The target was the TrkA N-terminal domain protein from Erysipelothrix.

Target sequence: MTNKTVAILGLGLFGASIAKTLARHKVDVIAMDSKMERVEEVANLVEHAVQADFTKLEQLEAADVANADIAIIASGERLESTILGVLNLKKLGCKHVIVKTKNMDYYEVLKKVGADRVVLPEVEMGKRLANEIAKHSVIDALRIDDRYNIVEIHALSSWYGRSINDLNLRQEYGFNILGMKCDNNQEFQILVSPEYKVREGDLFFVLVEEKDLQRFNDLEDHNE

Starting minibinder sequence: DILDEFEALLDIIKNSDDDDERREAFSQAVEILVKYANGDDDEMFERFRDELGSNDDISSLYSR

Folding the sequences together gives this model.
């Protein structure tokens, strides 16, 4: 019933991917870039594609951006231009402004000048890839609240051949097992038998308190 | 006083007839905001949003 309208400001790889994906989900998309060739690449895929400069308030108004439920500044090349875009979007009354940046040092300033959410896709994906290459046991984490995370963890080598019951993961690490995947079986398994013997390649999904996760991460940093 | 310095920059951004002066002041204001962004005092950020978000043709400073 309610159809969401999303404005995408900047159509490089990140912005274009968002615009195309939202369009496939039947979301009304207003896509814009100052470069016509980028606009043309999405023009057949989205409801509105326009050549516009998001630092110019009148061009955002002409593109009907004020009606967007969410506006995304997907260009992170110049901090000053990004800040102007945030100011323009807030002047238009956009309720939810999302901003991409490549630089972690700009996260706080962007939040404080009005961005409702700041994303750093390159930093986040780079960290994930490095953790995988470095054999870092914690692959990914989802914060539930201030105290709790759900964490995807590679089985430690010290666990191999030992049963879940013998490992006592809750008491040793604060890990409450939610499920697992075996290396040779991509199917997620919710019920993990206490008698199951851990193998190399096993992935565990655990609920854990932040303090216990930090202690676990500190132990890994010392295992050189 | 860093707040007095910041307010002077905001005045230049809003009131100067010289676009190069306005552009430089905006860049300097942003540098100050970046420097103080991790602190607990948000007064400069509130002033920045109030003074510049309310109006006006600052968009011309970075058009190309």

All structures and outcomes described here were computed predictions, and none was measured in an experiment.

The first step, D42L with L52K in the binder's third helix, was predicted to impair binding severely. D42 had formed a salt bridge with target K112, while L52 had only grazed target L87. The variant could not be placed reliably on the target. Leucine cannot pair with a lysine's charge, and the new lysine would have brought charge near a hydrophobic side chain, so either substitution could have been responsible.

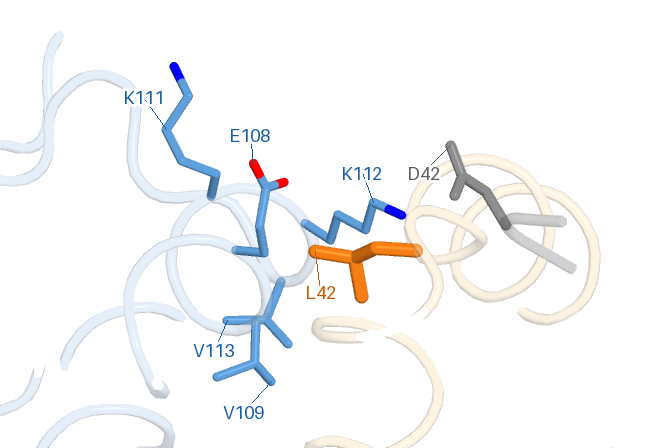
Binder substitution D42L is laid onto the earlier design's pose, with the old side chain gray, the new one orange, and target E108, V109, K111, K112 and V113 blue. In every panel, a dashed line is a polar contact in that particular model; the discussion ignores those that don't recur across predictions.

L33V in the second helix and Y62W in the C-terminal loop gave a design far inferior to the start by the score. L33 had made slight contact with target V109 and V113, and Y62 had rested against target E80 and L84. No dependable model of the complex emerged. The larger tryptophan may not have fitted, or the β-branched valine may have unsettled its helix.

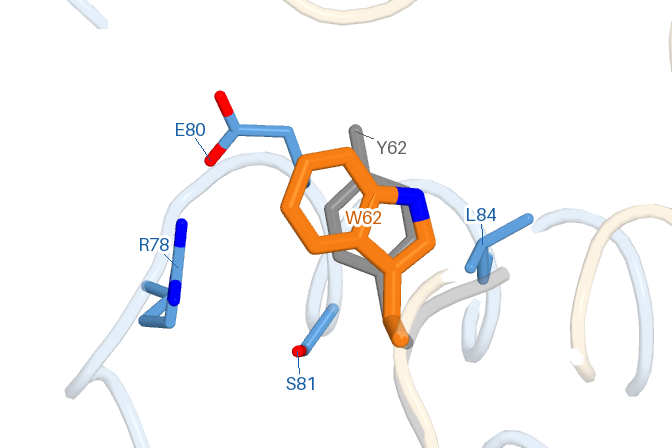
Binder substitution Y62W is shown beside target R78, E80, S81 and L84.

F48M in the third helix, together with I58L and S59Q in the C-terminal loop, was predicted to improve binding. F48 had lain against target I83, L87 and V113, whereas M48 made no lasting contact. Position 58 stayed against target L84. S59 had touched target K56 and hydrogen-bonded to the backbone of T55; the longer Q59 instead lay against target L57 and hydrogen-bonded to its backbone and to N88.

Elsewhere, binder S27 gained a hydrogen bond to target E80, binder N38 gained one to the backbone of target D105, and binder L52 settled against target L87. Binder G39 lost its backbone hydrogen bond to target K112, D42 lost its packing against that lysine, and Y62 no longer rested on target E80. The new polar contacts may have outweighed these losses, although no single substitution could be credited. All three were carried forward.

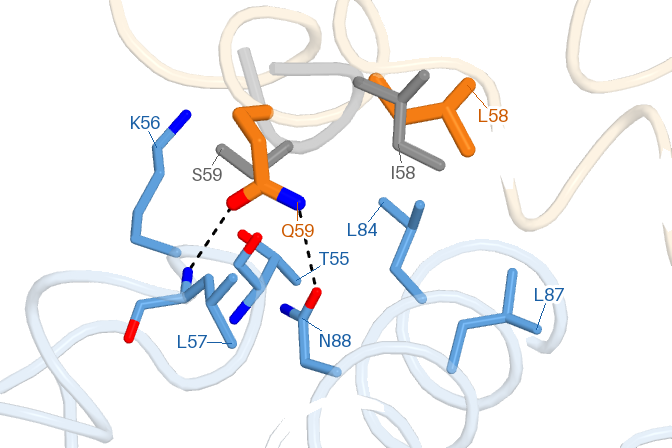
Binder substitutions S59Q and I58L appear with target T55, K56, L57, L84, L87 and N88.

The next step added G53A in the third helix and S63D near the C-terminus, and the result was superior by the score to the best design so far. Position 53 kept a backbone hydrogen bond to target K91. Where S63 had only brushed target K56, D63 formed a salt bridge with it. That charge pair was a plausible source of the gain, as was alanine's greater preference for a helix. Both substitutions were kept.

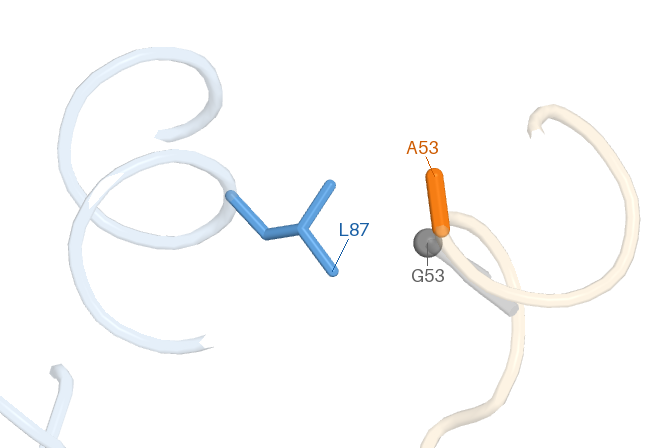
Binder substitution G53A is drawn next to target L87.

Combining S27H and A37Y in the second helix with Q59Y in the loop was predicted to be very harmful. S27 had hydrogen-bonded to target E80, and Q59 to target N88 and the L57 backbone. A37 had sat against target E108 and V109, with its backbone bonded to K112. The variant had no trustworthy placement. Three rings had replaced smaller side chains at close contacts, so crowding and lost hydrogen bonds were both reasonable explanations.

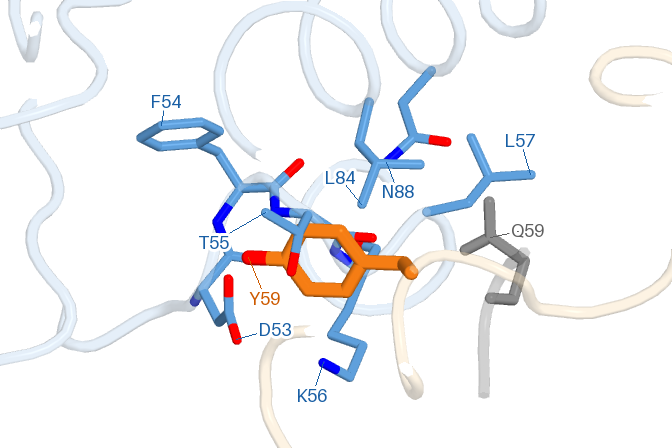
Binder substitution Q59Y is overlaid on the earlier design's pose, among target residues including T55, K56, L57, L84 and N88.

D1S and I2V at the N-terminus, with E31R in the second helix, were predicted to be harmless but brought no gain. None of these positions held a contact with the target before or after, which probably explained why even a charge reversal was tolerated. The substitutions were not kept.

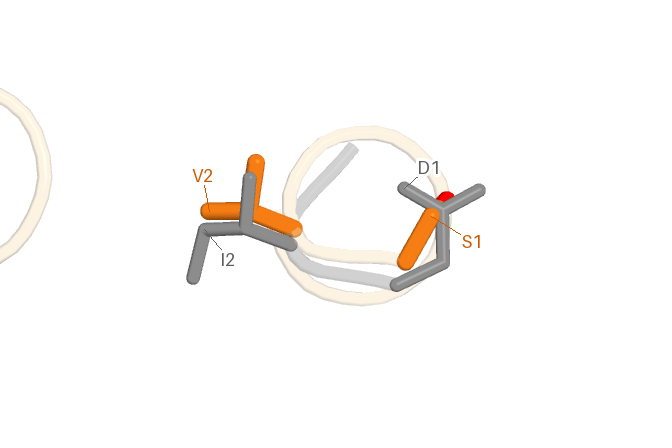
Binder substitutions D1S and I2V are shown with no target residue close enough to draw.

A step confined to the second helix, F26Q with V30T and L33A, was predicted to impair binding greatly. F26 had covered target E80 and L84, V30 had nestled against target L79, E80 and I83, and L33 had just reached target V109. No reliable bound arrangement was found. Making two side chains polar and trimming a third probably removed much of the nonpolar surface that matched the target's helices.

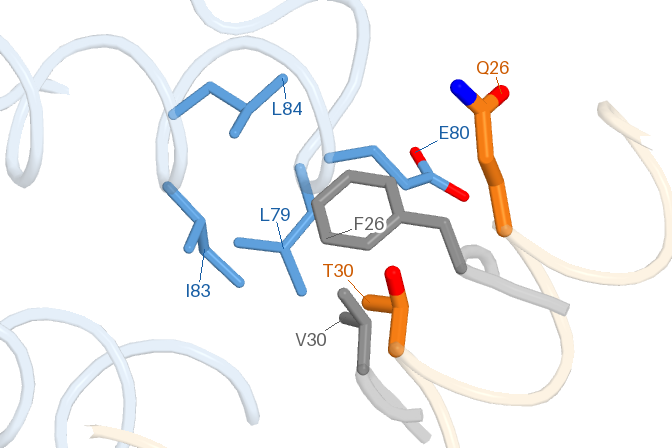
Binder substitutions V30T and F26Q are seen with target L79, E80, I83 and L84.

With D17S in a loop and E51R in the third helix, the design was neither superior nor inferior by the score. Neither the old nor the new residues engaged the target steadily, so these two negative charges appeared to matter little to the interface. The best design so far was unchanged.

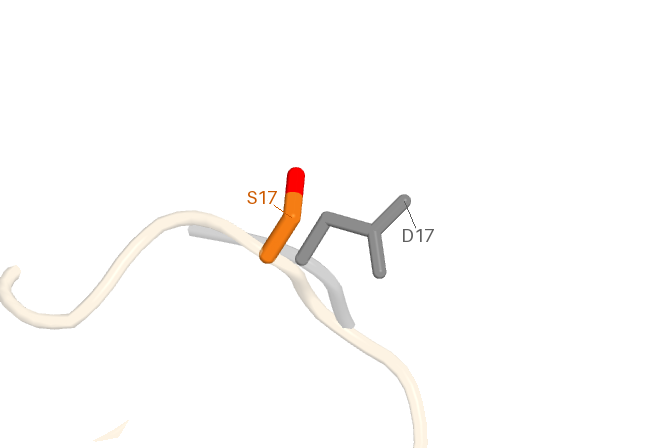
Binder substitution D17S is pictured with no target residue within drawing range.

I2V in the first helix, now paired with D57G in the C-terminal loop, was predicted to be helpful. Neither binder position had a stable target contact in either form, so the contacts did not explain the result. I2V had earlier been part of a neutral step, and glycine might have eased the loop's conformation, but neither substitution was tested alone. Both joined the best design so far.

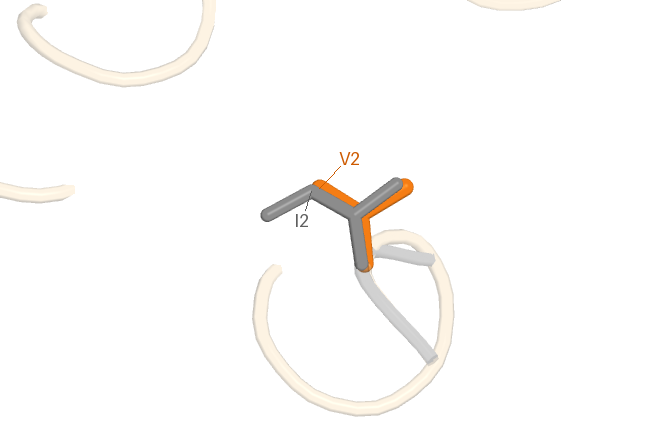
Binder substitution I2V is shown, with the target too distant to be drawn.

D1G at the N-terminus, Q28R in the second helix and E51R in the third left predicted binding about the same. All three positions lacked persistent target contacts before and after. Shifting the binder's charge in the positive direction at these sites seemed to offer nothing, and the substitutions were set aside.

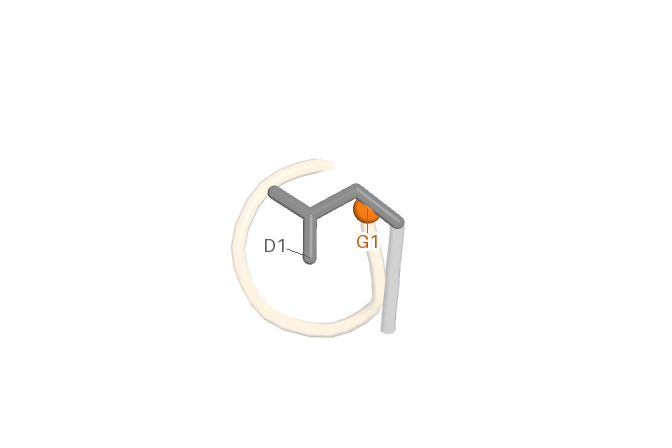
Binder substitution D1G appears without any target residue near enough to include.

S27T in the second helix, F45L in the third and Y62N in the loop made the design far inferior by the score. S27 had hydrogen-bonded to target E80, and F45 had pressed against target V109 and K112. Y62 had leaned on target L84 while its backbone bonded to target K56. The complex could no longer be modelled with confidence. Losing two aromatic rings may have cost too much packing, though threonine's extra methyl group could also have interfered.

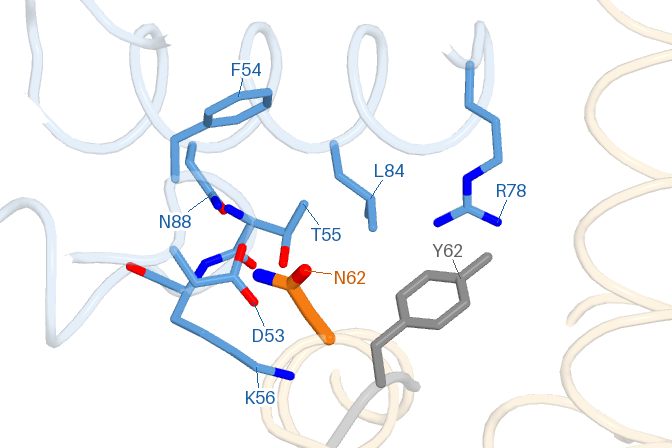
Binder substitution Y62N is superimposed on the earlier design's pose, near target residues including F54, K56, R78, L84 and N88.

V30Y in the second helix and Q59E in the loop were together predicted to be strongly harmful. Y30 kept valine's contacts with target L79, E80 and I83 and even added a hydrogen bond to E80. E59 still touched target L57 but no longer hydrogen-bonded to its backbone or to N88, consistent with glutamate lacking glutamine's amide donor. Binder S27 and N38 also lost their bonds to target E80 and D105, perhaps because the bulky tyrosine shifted the helix. The added bond apparently did not make up for these losses.

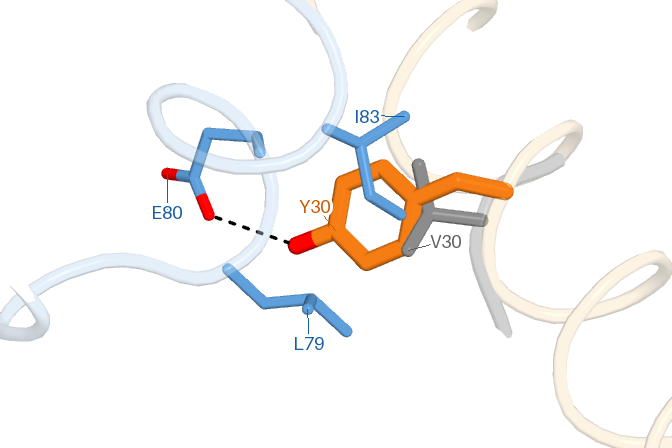
Binder substitution V30Y is displayed against target L79, E80 and I83.

K14Q in the first helix and R64Q at the C-terminus were predicted to be harmless, with no benefit either. Neither the basic residues nor the glutamines replacing them made steady contact with the target, suggesting that both charges were dispensable. They were not carried forward.

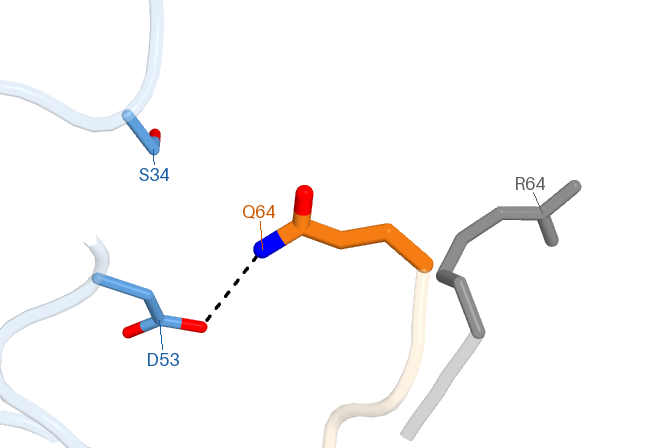
Binder substitution R64Q is drawn with target S34 and D53.

The second-helix pair Q28R and E31Q came out about level by the score with the best design so far, and was not adopted. Both positions again stayed free of lasting target contacts. Although this helix carried much of the interface, these sites seemed tolerant of different polar side chains.

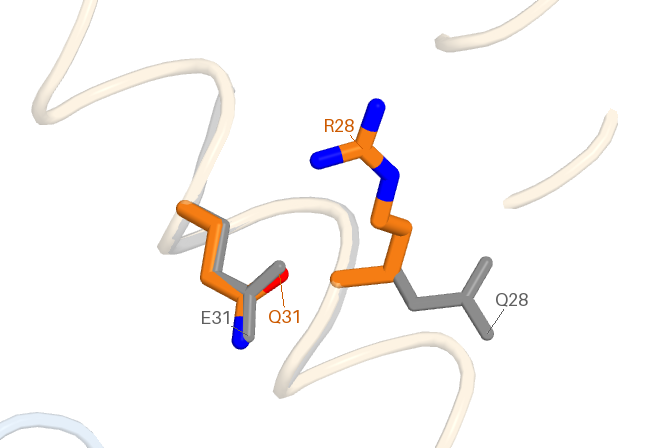
Binder substitutions E31Q and Q28R are shown with no target residue in drawing distance.

F26L in the second helix and A53Q in the third were predicted to impair binding substantially. L26 still met target E80 and L84, as F26 had. A53 by then only skimmed target L87 and K91, whereas Q53 lay against L87, hydrogen-bonded to its backbone and made a backbone hydrogen bond to K91. These contacts did not account for the decline. Leucine may have covered its patch less fully than the aromatic ring, but a cost from the glutamine could not be excluded.

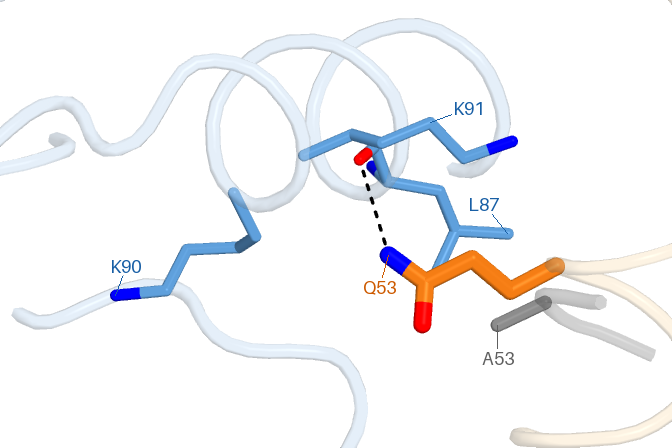
Binder substitution A53Q is pictured alongside target L87, K90 and K91.

L10A in the first helix and S60T in the C-terminal loop were predicted to be harmless, without improvement. Neither position contacted the target steadily in either form. Binder L52 lost its packing against target L87 at no evident cost, which suggested that this contact was not essential. Neither substitution was kept.

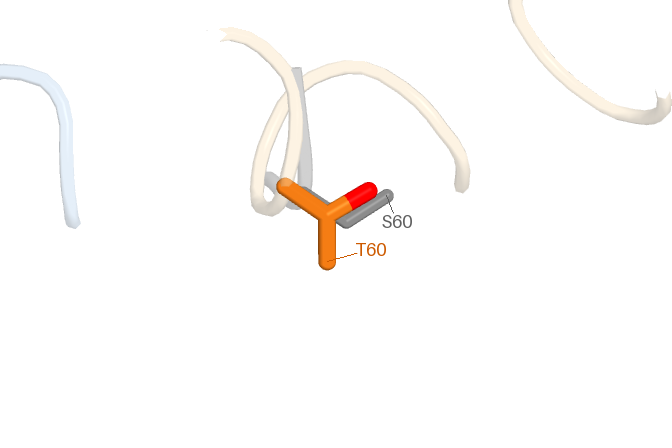
Binder substitution S60T is shown with no target residue close enough to appear.

F26A in the second helix, with the reversion D63S in the loop, was far inferior by the score to the best design so far. A26 lost the contact with target L84 and scarcely reached E80. S63 touched target K56 but could not replace the salt bridge, and binder Q59 no longer rested against target L57. Reduced hydrophobic cover and the missing charge pair could each have contributed.

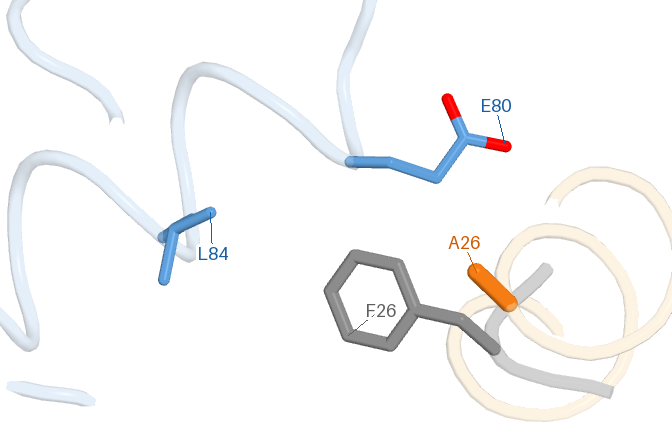
Binder substitution F26A is seen beside target E80 and L84.

The best design overall carried I2V, F48M, G53A, D57G, I58L, S59Q and S63D. It was far superior to the start by the score, and its interface was predicted with confidence.

Final sequence: DVLDEFEALLDIIKNSDDDDERREAFSQAVEILVKYANGDDDEMFERMRDELASNDGLQSLYDR

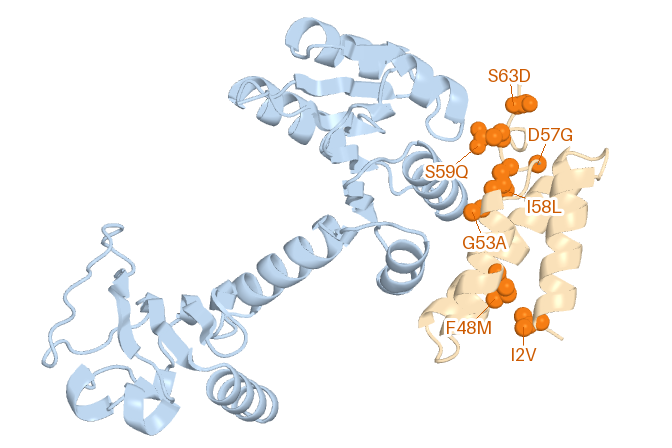
The whole final complex is shown with the target pale blue, the binder pale orange and the side chains that differ from the start as orange spheres.

The predictions favored nonpolar cover over two helical patches of the target. Binder F26, V30, L58 and Y62 covered the patch formed by target L79, E80, I83 and L84, while binder V34, A37 and F45 gathered around target V109. The preferred pattern kept aromatic rings at binder positions 26, 45 and 62 and compact side chains at 30 and 37.

Around those patches, the predictions favored matched polar partners: acidic binder residues at 42 and 63 for target K112 and K56, serine at 27 for target E80, and glutamine at 59 for target N88 and the L57 backbone. Binder N38 and R49 added hydrogen bonds to the target backbone at D105 and K112.

The predictions disfavored combinations that shrank the aromatics at 26, 45 or 62, put bulky rings at 27, 30, 37 or 59, or removed a salt bridge, although substitutions always came in groups and individual blame remained an inference. Changing the charge at binder positions 1, 14, 17, 28, 31, 51 and 64 made little predicted difference.